Minibinder mutations against a Rhodopirellula IS4 family transposase

The target is an IS4 family transposase protein from Rhodopirellula.

Target sequence: MDWQWQSVDGAMTKGPLGGEKTGENPTSRGKLGTKRSLQTDASGIPVGLAVGGANVHDTRLLQETIEDCVDRAATKASAWENLCLDKAYDSNAVRKLIESVCGYTSHIRSRGEVERELDRAPGERPRRWVVERTHGWLNHFRAILIRWDKKIHNHIAGLYLAFAYFIYSRLGVFE

Starting binder: MKLKKRKKKKRLKKIAWKYLKRAEKTVRDDDDGKDPRKKVDELEKKLDKLDKRRKKKKKKKRRRL

Predicted starting complex, target first:
């Protein structure tokens, strides 16, 4: 586990059968979807999860995601821990939550800011890339790519199982 | 160095186990009359069936036996 750098990001999944934690996706002509908000360490290991309807803004899931930490009994971070977020999270309320309540050092960057920073540091990747990579890896599971579970707890159980498989894959258990 | 690598692997295995237990508990709390263990097994089969990387590695492992 590499706690020094952590990231949170959301990803959408279609939920055509509806159910709890579904909502109309504004970018998909009102089709129902579920949003997963995922926190990872610097290696992309899932450490926190929150789920909401596709209509729920990422910032509303942020606190629940941080509080879901699987490997920490307390929700309070240390000042040496860095939390990376997209610019869409940037508000006074979010900065207060992350810095004053949770204790992280926040790194909220737009896509353009990240691109300029990478241009000055050839060979580096944006720290948020690992959470996006984990979302992409999860989407390789058809049971995750599209939510066919009407009951949200079955979808969440599938996510937890996929997290376990992700970690075991990183450990080389399936080789 | 090997000791640090082993401690890191043990911690990651513990986290993976926590997620497996969360999956089982989440399904067990579903009061629809179905066996929770059977539901977890069905989810594992669905994930395994759709994970092309795991299927490829399973085939390779069997041929070496």
């Amino acid at each position: 586990m590499d706690w020094q750098w952590q990231s949170v990001d959301g990803a959408m999944t279609k939920g055509p059968l509806g159910g709890e934690k579904t909502g109309e996706n504004p970018t998909s002509r009102g089709k129902l979807g579920t949003k997963r908000s995922l926190q990872t360490d610097a290696s992309g290991i899932p450490v926190g999860l929150a789920v909401g309807g596709a209509n729920v803004h990422d910032t509303r899931l942020l606190q629940e995601t941080i509080e879901d930490c699987v490997d920490r009994a307390a929700t309070k971070a240390s000042a040496w821990e860095n939390l990376c977020l997209d610019k869409a999270y940037d508000s006074n309320a979010v900065r207060k939550l992350i810095e004053s309540v949770c204790g992280y050092t926040s790194h909220i960057r737009s896509r353009g800011e990240v691109e300029r920073e990478l241009d000055r540091a050839p060979g580096e990747r944006p720290r948020r890339w690992v959470v996006e990579r984990t979302h992409g890896w999860l989407n390789h599971f058809r049971a995750i790519l599209i939510r066919w579970d009407k009951k949200i707890h079955n979808h969440i159980a599938g996510l937890y199982l996929a997290f376990a498989y992700f970690i075991y894959s990183r450990l080389g258990v399936f080789e | 160095m090997k000791l640090k690598k082993r401690k890191k692997k043990k911690r990651l295995k513990k986290i993976a186990w926590k997620y497996l237990k969360r999956a089982e508990k989440t399904v067990r709390d579903d009061d629809d009359g179905k066996d929770p263990r059977k539901k977890v097994d069905e989810l594992e089969k669905k994930l395994d069936k759709l994970d092309k990387r795991r299927k490829k590695k399973k085939k390779k492992k069997r041929r070496r036996l």

All structures and binding effects here are computed predictions, with no experimental measurements behind them.

The first mutant combines Arg22Gln and Arg54Tyr. Binder Arg22 forms a salt bridge and a backbone hydrogen bond with target Asp68 and touches Val70 and Tyr160; Arg54 has no steady partner. Predicted binding is about the same, so the starting design remains the incumbent, the best so far. Gln22 keeps only target Tyr160, and Tyr54 reaches target Gly172. Either the salt bridge matters little or the new contact offsets its loss.

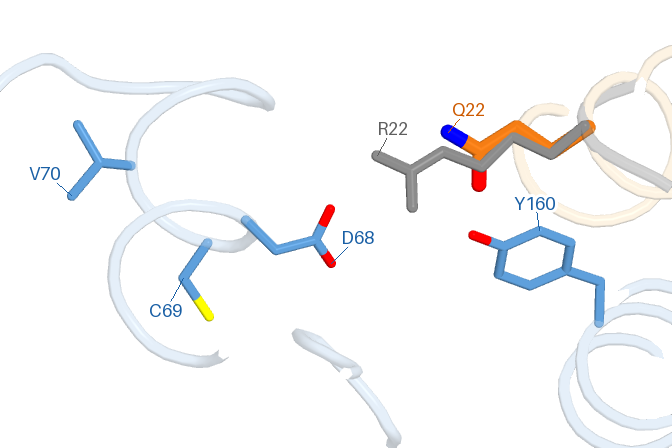
Arg22Gln near target Asp68 and Tyr160, with the old side chain gray, the new one orange and target residues blue. Dashes in these pictures mark polar contacts in a single prediction; a bond that most other predictions lack is treated as absent in the text.

Arg22Asn changes the same arginine, while Asp51Leu replaces a residue without steady target contact. The ranking holds level. Asn22 touches only target Tyr160 and Leu51 finds no partner, which suggests the salt bridge is dispensable.

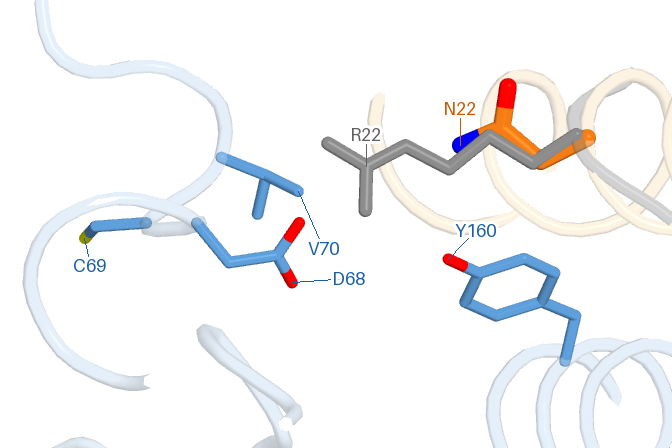
Arg22Asn near target Asp68, Val70 and Tyr160.

Ala23Pro, paired with Arg54Glu, replaces an alanine resting on target Ala157. The mutant ranks far worse and cannot be placed reliably on the target. Proline may disrupt the binder's first helix, though its effect is not isolated.

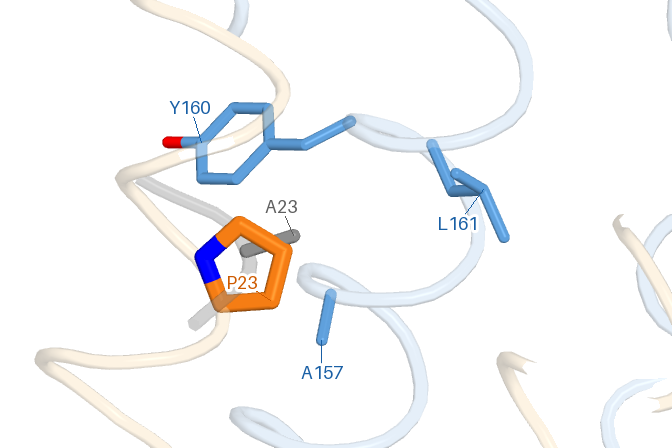
Ala23Pro near target Ala157, Tyr160 and Leu161.

Arg11Glu comes with Arg22Lys. Binder Arg11 lies against target Met1 and Trp3 and pairs with Asp71. Predicted binding hardly changes. The binder shifts, Lys22 keeps the bridge to target Asp68, and Glu11 hydrogen-bonds to target Trp3 and the Met1 backbone, perhaps offsetting repulsion from Asp71.

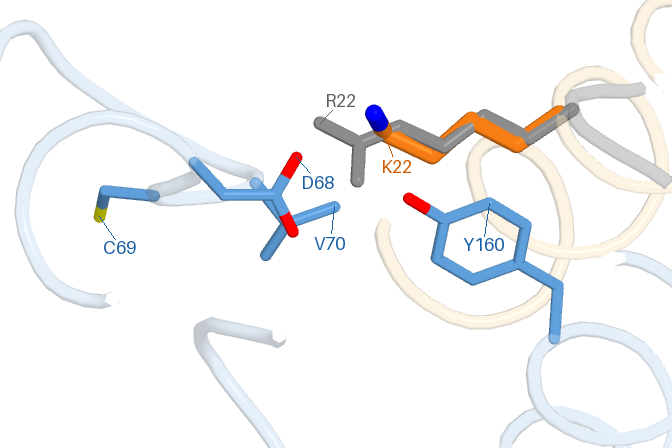
Arg22Lys near target Asp68 and Tyr160.

Lys8Ile, Arg11Gln and Ala23Gln alter a lysine that grazes target Met1, the arginine paired with target Asp71 and the alanine on target Ala157. Predicted binding is far weaker, with no dependable bound arrangement. Glutamine may be too large for the space at position 23.

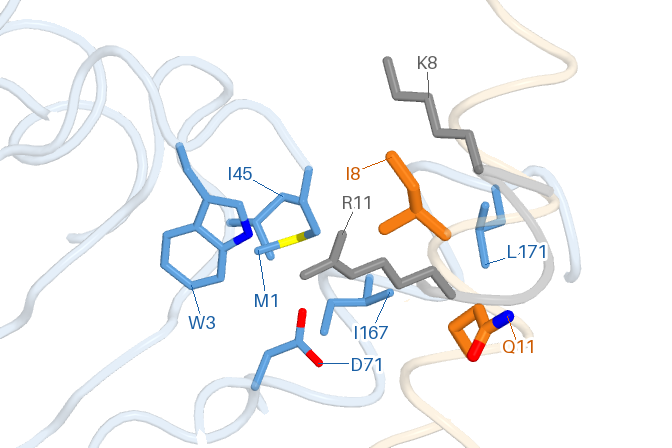
Arg11Gln and Lys8Ile, overlaid on the earlier design's pose, near target Met1, Trp3 and Asp71.

Leu43Lys, Arg54Lys and Lys57Ser fall in the binder's second helix. Leu43 brushes target Gly158 and Leu161; the other two have no lasting contacts. The mutant ranks alongside the incumbent. Lys43 bridges to target Asp149 and hydrogen-bonds to the Asn154 backbone, gains that may only repay the cost of taking a charge out of water.

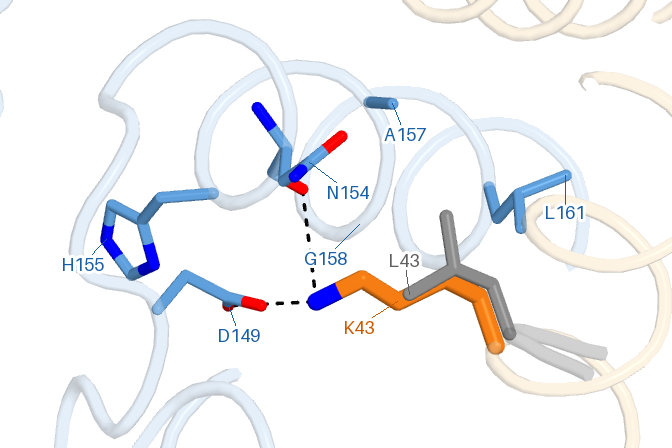
Leu43Lys near target Asp149, Asn154 and Leu161.

Ile15Val is paired with Val27Ile. Binder Ile15 sits among target Met1, Val70, Asp71 and Ile167, while Val27 skims target Asn154 and Ala157. The mutant is predicted to bind more tightly and becomes the incumbent. Val15 retains only target Met1 and Ile167, Ile27 settles on target Ala157, and binder Trp17 gains a hydrogen bond to target Tyr168. These additions may outweigh the lost packing.

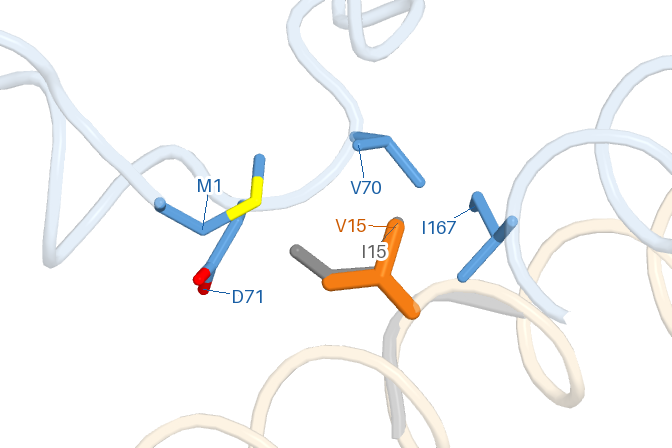
Ile15Val near target Met1, Val70, Asp71 and Ile167.

Val15Tyr, Pro36Leu and Leu50Trp replace that new valine, a proline grazing target Asn154 and a leucine on target Val173 and Phe174. The modelled interface improves greatly, and all three are carried forward. Tyr15 lies against target Met1, Trp3, Val70 and Asp71 and hydrogen-bonds to the aspartate. Leu36 meets target Asn154, and Trp50 covers target Leu171 and Val173. Tyrosine's ring and hydroxyl plausibly suit a greasy patch with an acidic edge, but any of the three mutations could contribute.

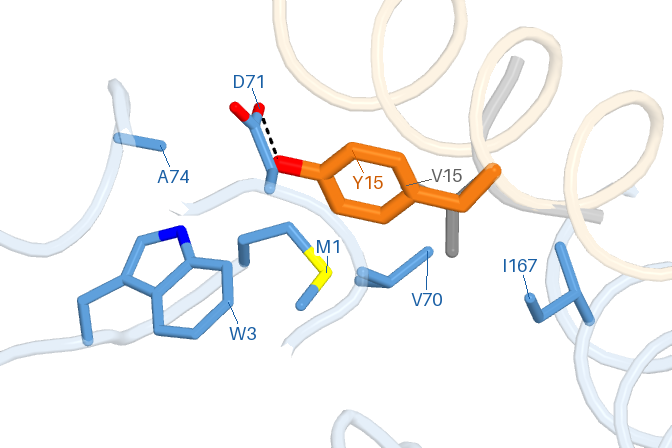
Val15Tyr near target Met1, Trp3, Val70 and Asp71.

Tyr19Ser and Trp50Lys replace two aromatics. Binder Tyr19 hydrogen-bonds to the target's Pro46 backbone and nestles among Val70, Tyr160, Phe163, Ala164 and Ile167. Predicted binding is weaker. Ser19 reaches only target Phe163 and Ala164, while Lys50 trades nonpolar packing for a salt bridge to target Glu175. Lost hydrophobic burial is the likely cost.

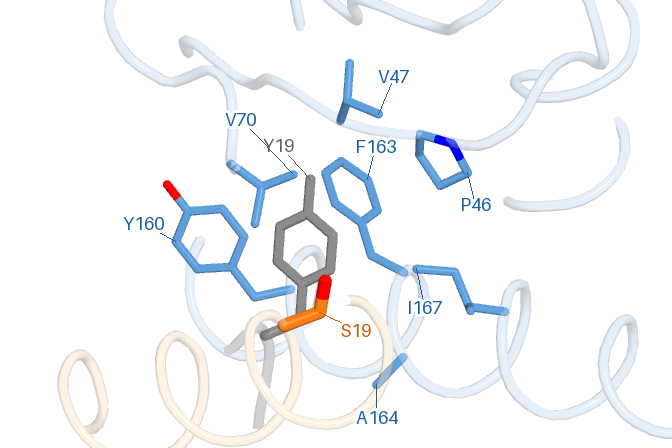
Tyr19Ser near target Pro46, Tyr160 and Phe163.

Lys5Arg and Lys14Arg both preserve charge. Binder Lys5 has no steady partner, and Lys14 pairs with target Asp71. The ranking is essentially unchanged. Arg5 stays free and Arg14 keeps the bridge, so either basic residue seems to serve.

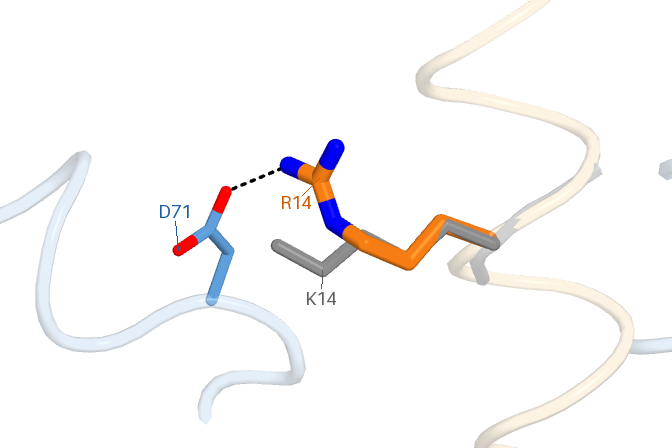
Lys14Arg beside target Asp71.

Leu12Phe, Ala23Arg and Leu47Phe come together. Leu12 touches target Met1, Ile167 and Leu171, Ala23 target Ala157, and Leu47 target Tyr168. The mutant is predicted to bind far more weakly, and no trustworthy complex emerges. Crowding at position 23 is plausible, although either phenylalanine could also clash.

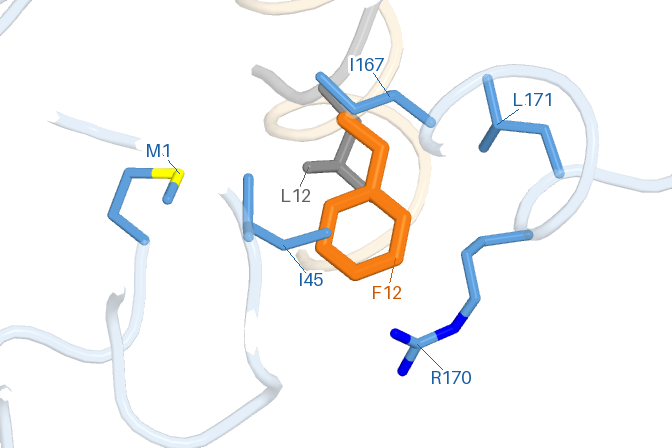
Leu12Phe near target Met1, Ile167 and Leu171.

Gly33Ala and Glu44Asp change residues that skim target Asn154 and Tyr168 respectively, and Leu47Ile changes the leucine on that tyrosine. Predicted binding stays similar. Ala33 remains peripheral, Asp44 has no steady contact, and Ile47 adds target Val173. Binder Leu20 loses its packing, possibly cancelling that gain.

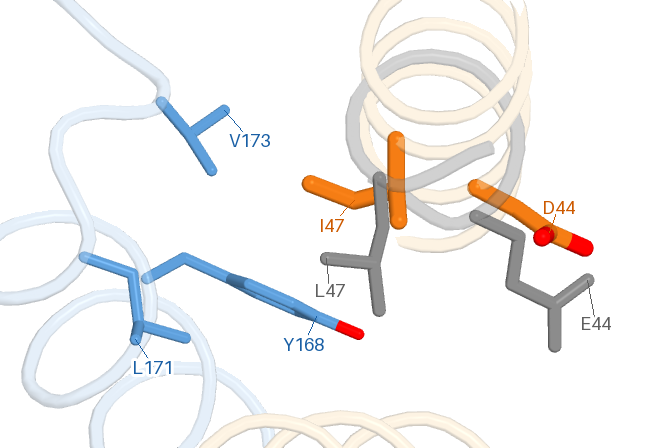
Leu47Ile and Glu44Asp near target Tyr168 and Val173.

Arg11Glu returns with Thr26Ala. In this incumbent Arg11 touches only target Met1, and Thr26 meets target His153, Ile156 and Ala157. The mutant ranks about equally. Glu11 again gains hydrogen bonds while approaching the like charge of target Asp71. Ala26 keeps only target Ala157, suggesting that threonine's other contacts are not essential.

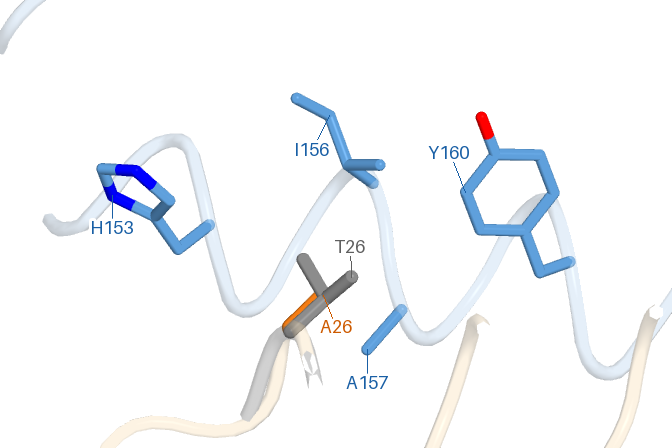
Thr26Ala near target His153, Ile156 and Ala157.

Arg11Ile and Leu12Val alter two neighbors of target Met1, while Leu20Tyr replaces a leucine on target Ala164 and Tyr168. The modelled interface deteriorates sharply. Ile11 and Val12 keep the old partners, but Tyr20 only grazes target Ala164, and the second helix loses a contact with target Leu161 and a hydrogen bond to Tyr168. A poorly fitting ring at position 20 is one possible cause.

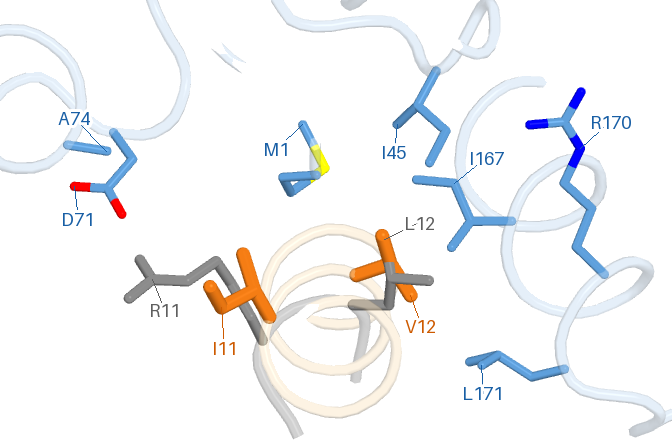
Leu12Val and Arg11Ile near target Met1, Ile45 and Ile167.

Thr26Leu and Glu44Phe enlarge the threonine beside target His153 and the glutamate skimming target Tyr168. Predicted binding is little altered. Leu26 adds target Tyr160, while Phe44 remains marginal. Extra hydrophobic bulk appears to offer little here.

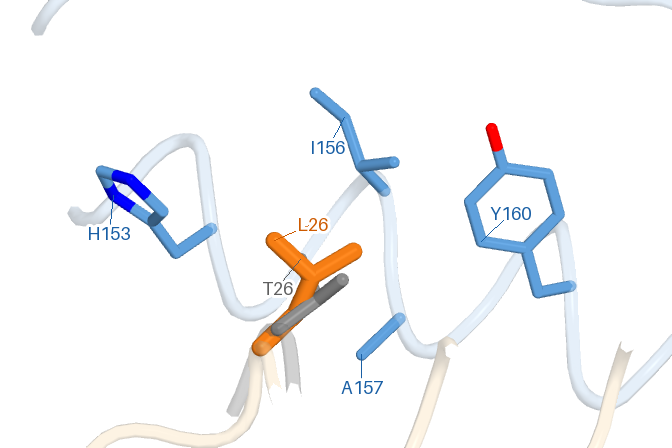
Thr26Leu near target His153, Ile156 and Tyr160.

Tyr15Lys, Thr26Ile and Trp50Phe change the tyrosine against target Met1 and Trp3, the same threonine, and the tryptophan on target Leu171 and Val173. The mutant ranks worse. Lys15 bridges to target Asp71 and reaches Ile45 and Ile167 but gives up Met1, Trp3 and Val70; Phe50 loses target Leu171. The charge pair apparently cannot replace the lost aromatic packing.

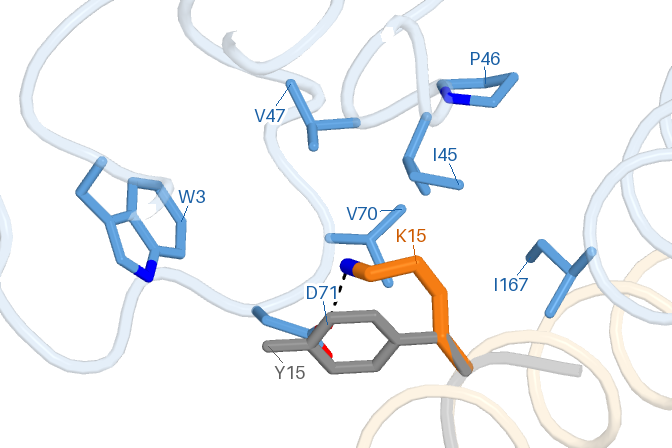
Tyr15Lys near target Trp3, Val70 and Asp71.

Arg22Asn is joined by Leu47Tyr. Arg22 now bonds to the target's Asp68 and Cys69 backbones besides making its salt bridge, and Leu47 rests on target Tyr168. The ranking scarcely moves. Asn22 retains only target Tyr160 and Tyr47 keeps the leucine's partner, again implying that the arginine's polar contacts add little.

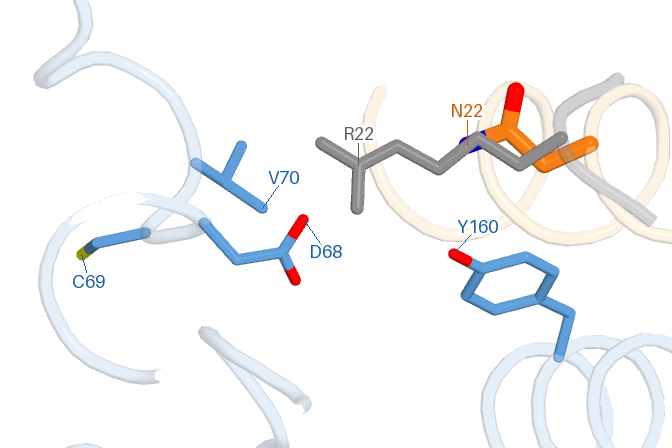
Arg22Asn near target Asp68, Cys69 and Tyr160.

Tyr15Trp, Tyr19Met and Leu20Tyr replace the tyrosines bonded to target Asp71 and Pro46 and the leucine on target Ala164 and Tyr168. The mutant is predicted to bind more weakly. Trp15 takes over the bond to target Pro46 but loses Asp71, Met19 covers less than tyrosine did, and Tyr20 again makes only glancing contact. Poorer packing at 19 and 20 may be responsible, so tryptophan cannot be judged alone.

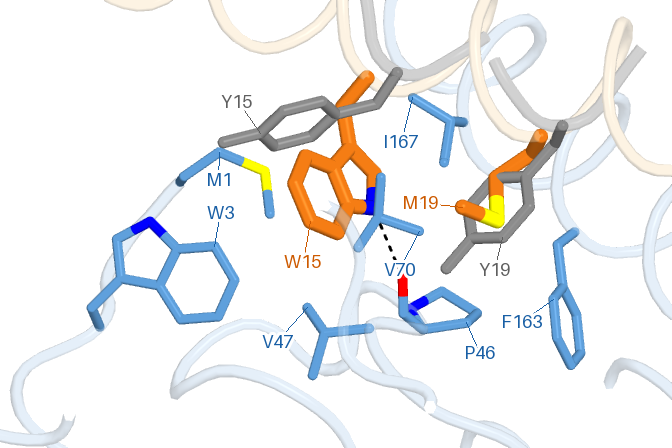
Tyr15Trp and Tyr19Met near target Trp3, Pro46 and Phe163.

The best design overall carries Ile15Tyr (by way of valine), Val27Ile, Pro36Leu and Leu50Trp. It ranks far better than the start, and its interface is predicted with confidence.

Final binder: MKLKKRKKKKRLKKYAWKYLKRAEKTIRDDDDGKDLRKKVDELEKKLDKWDKRRKKKKKKKRRRL

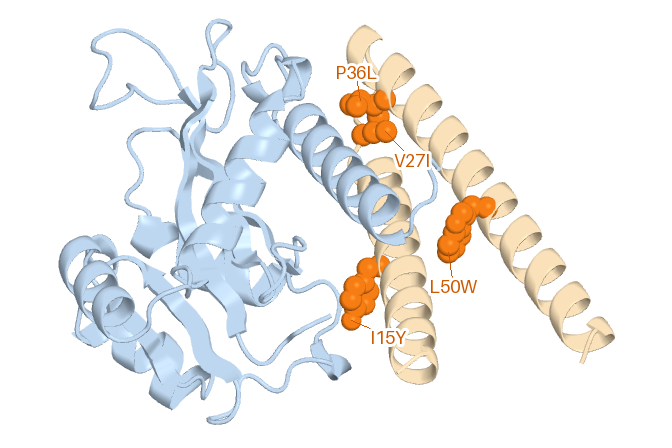
The final complex, with the target pale blue, the binder pale orange and side chains that differ from the start as orange spheres.

Against this target, the predictions favor a hydrophobic face on the binder's first helix, built around aromatics that also hydrogen-bond: Tyr15 by target Met1, Trp3, Val70 and Asp71, and Tyr19 between target Pro46 and the helix bearing Tyr160, Phe163 and Ile167. Leucines at binder positions 12 and 20 and a small alanine at 23 complete that face. The second helix adds Trp50 over target Leu171 and Val173, and Leu36 on Asn154. Binder positions 22, 26, 44 and 47 tolerate varied side chains, and added salt bridges bring no evident predicted gain.

The predictions disfavor proline or larger residues at 23, tyrosine at 20, and giving up the rings at 15, 19 and 50. Every mutant combines mutations, so these preferences are inferred from patterns across them.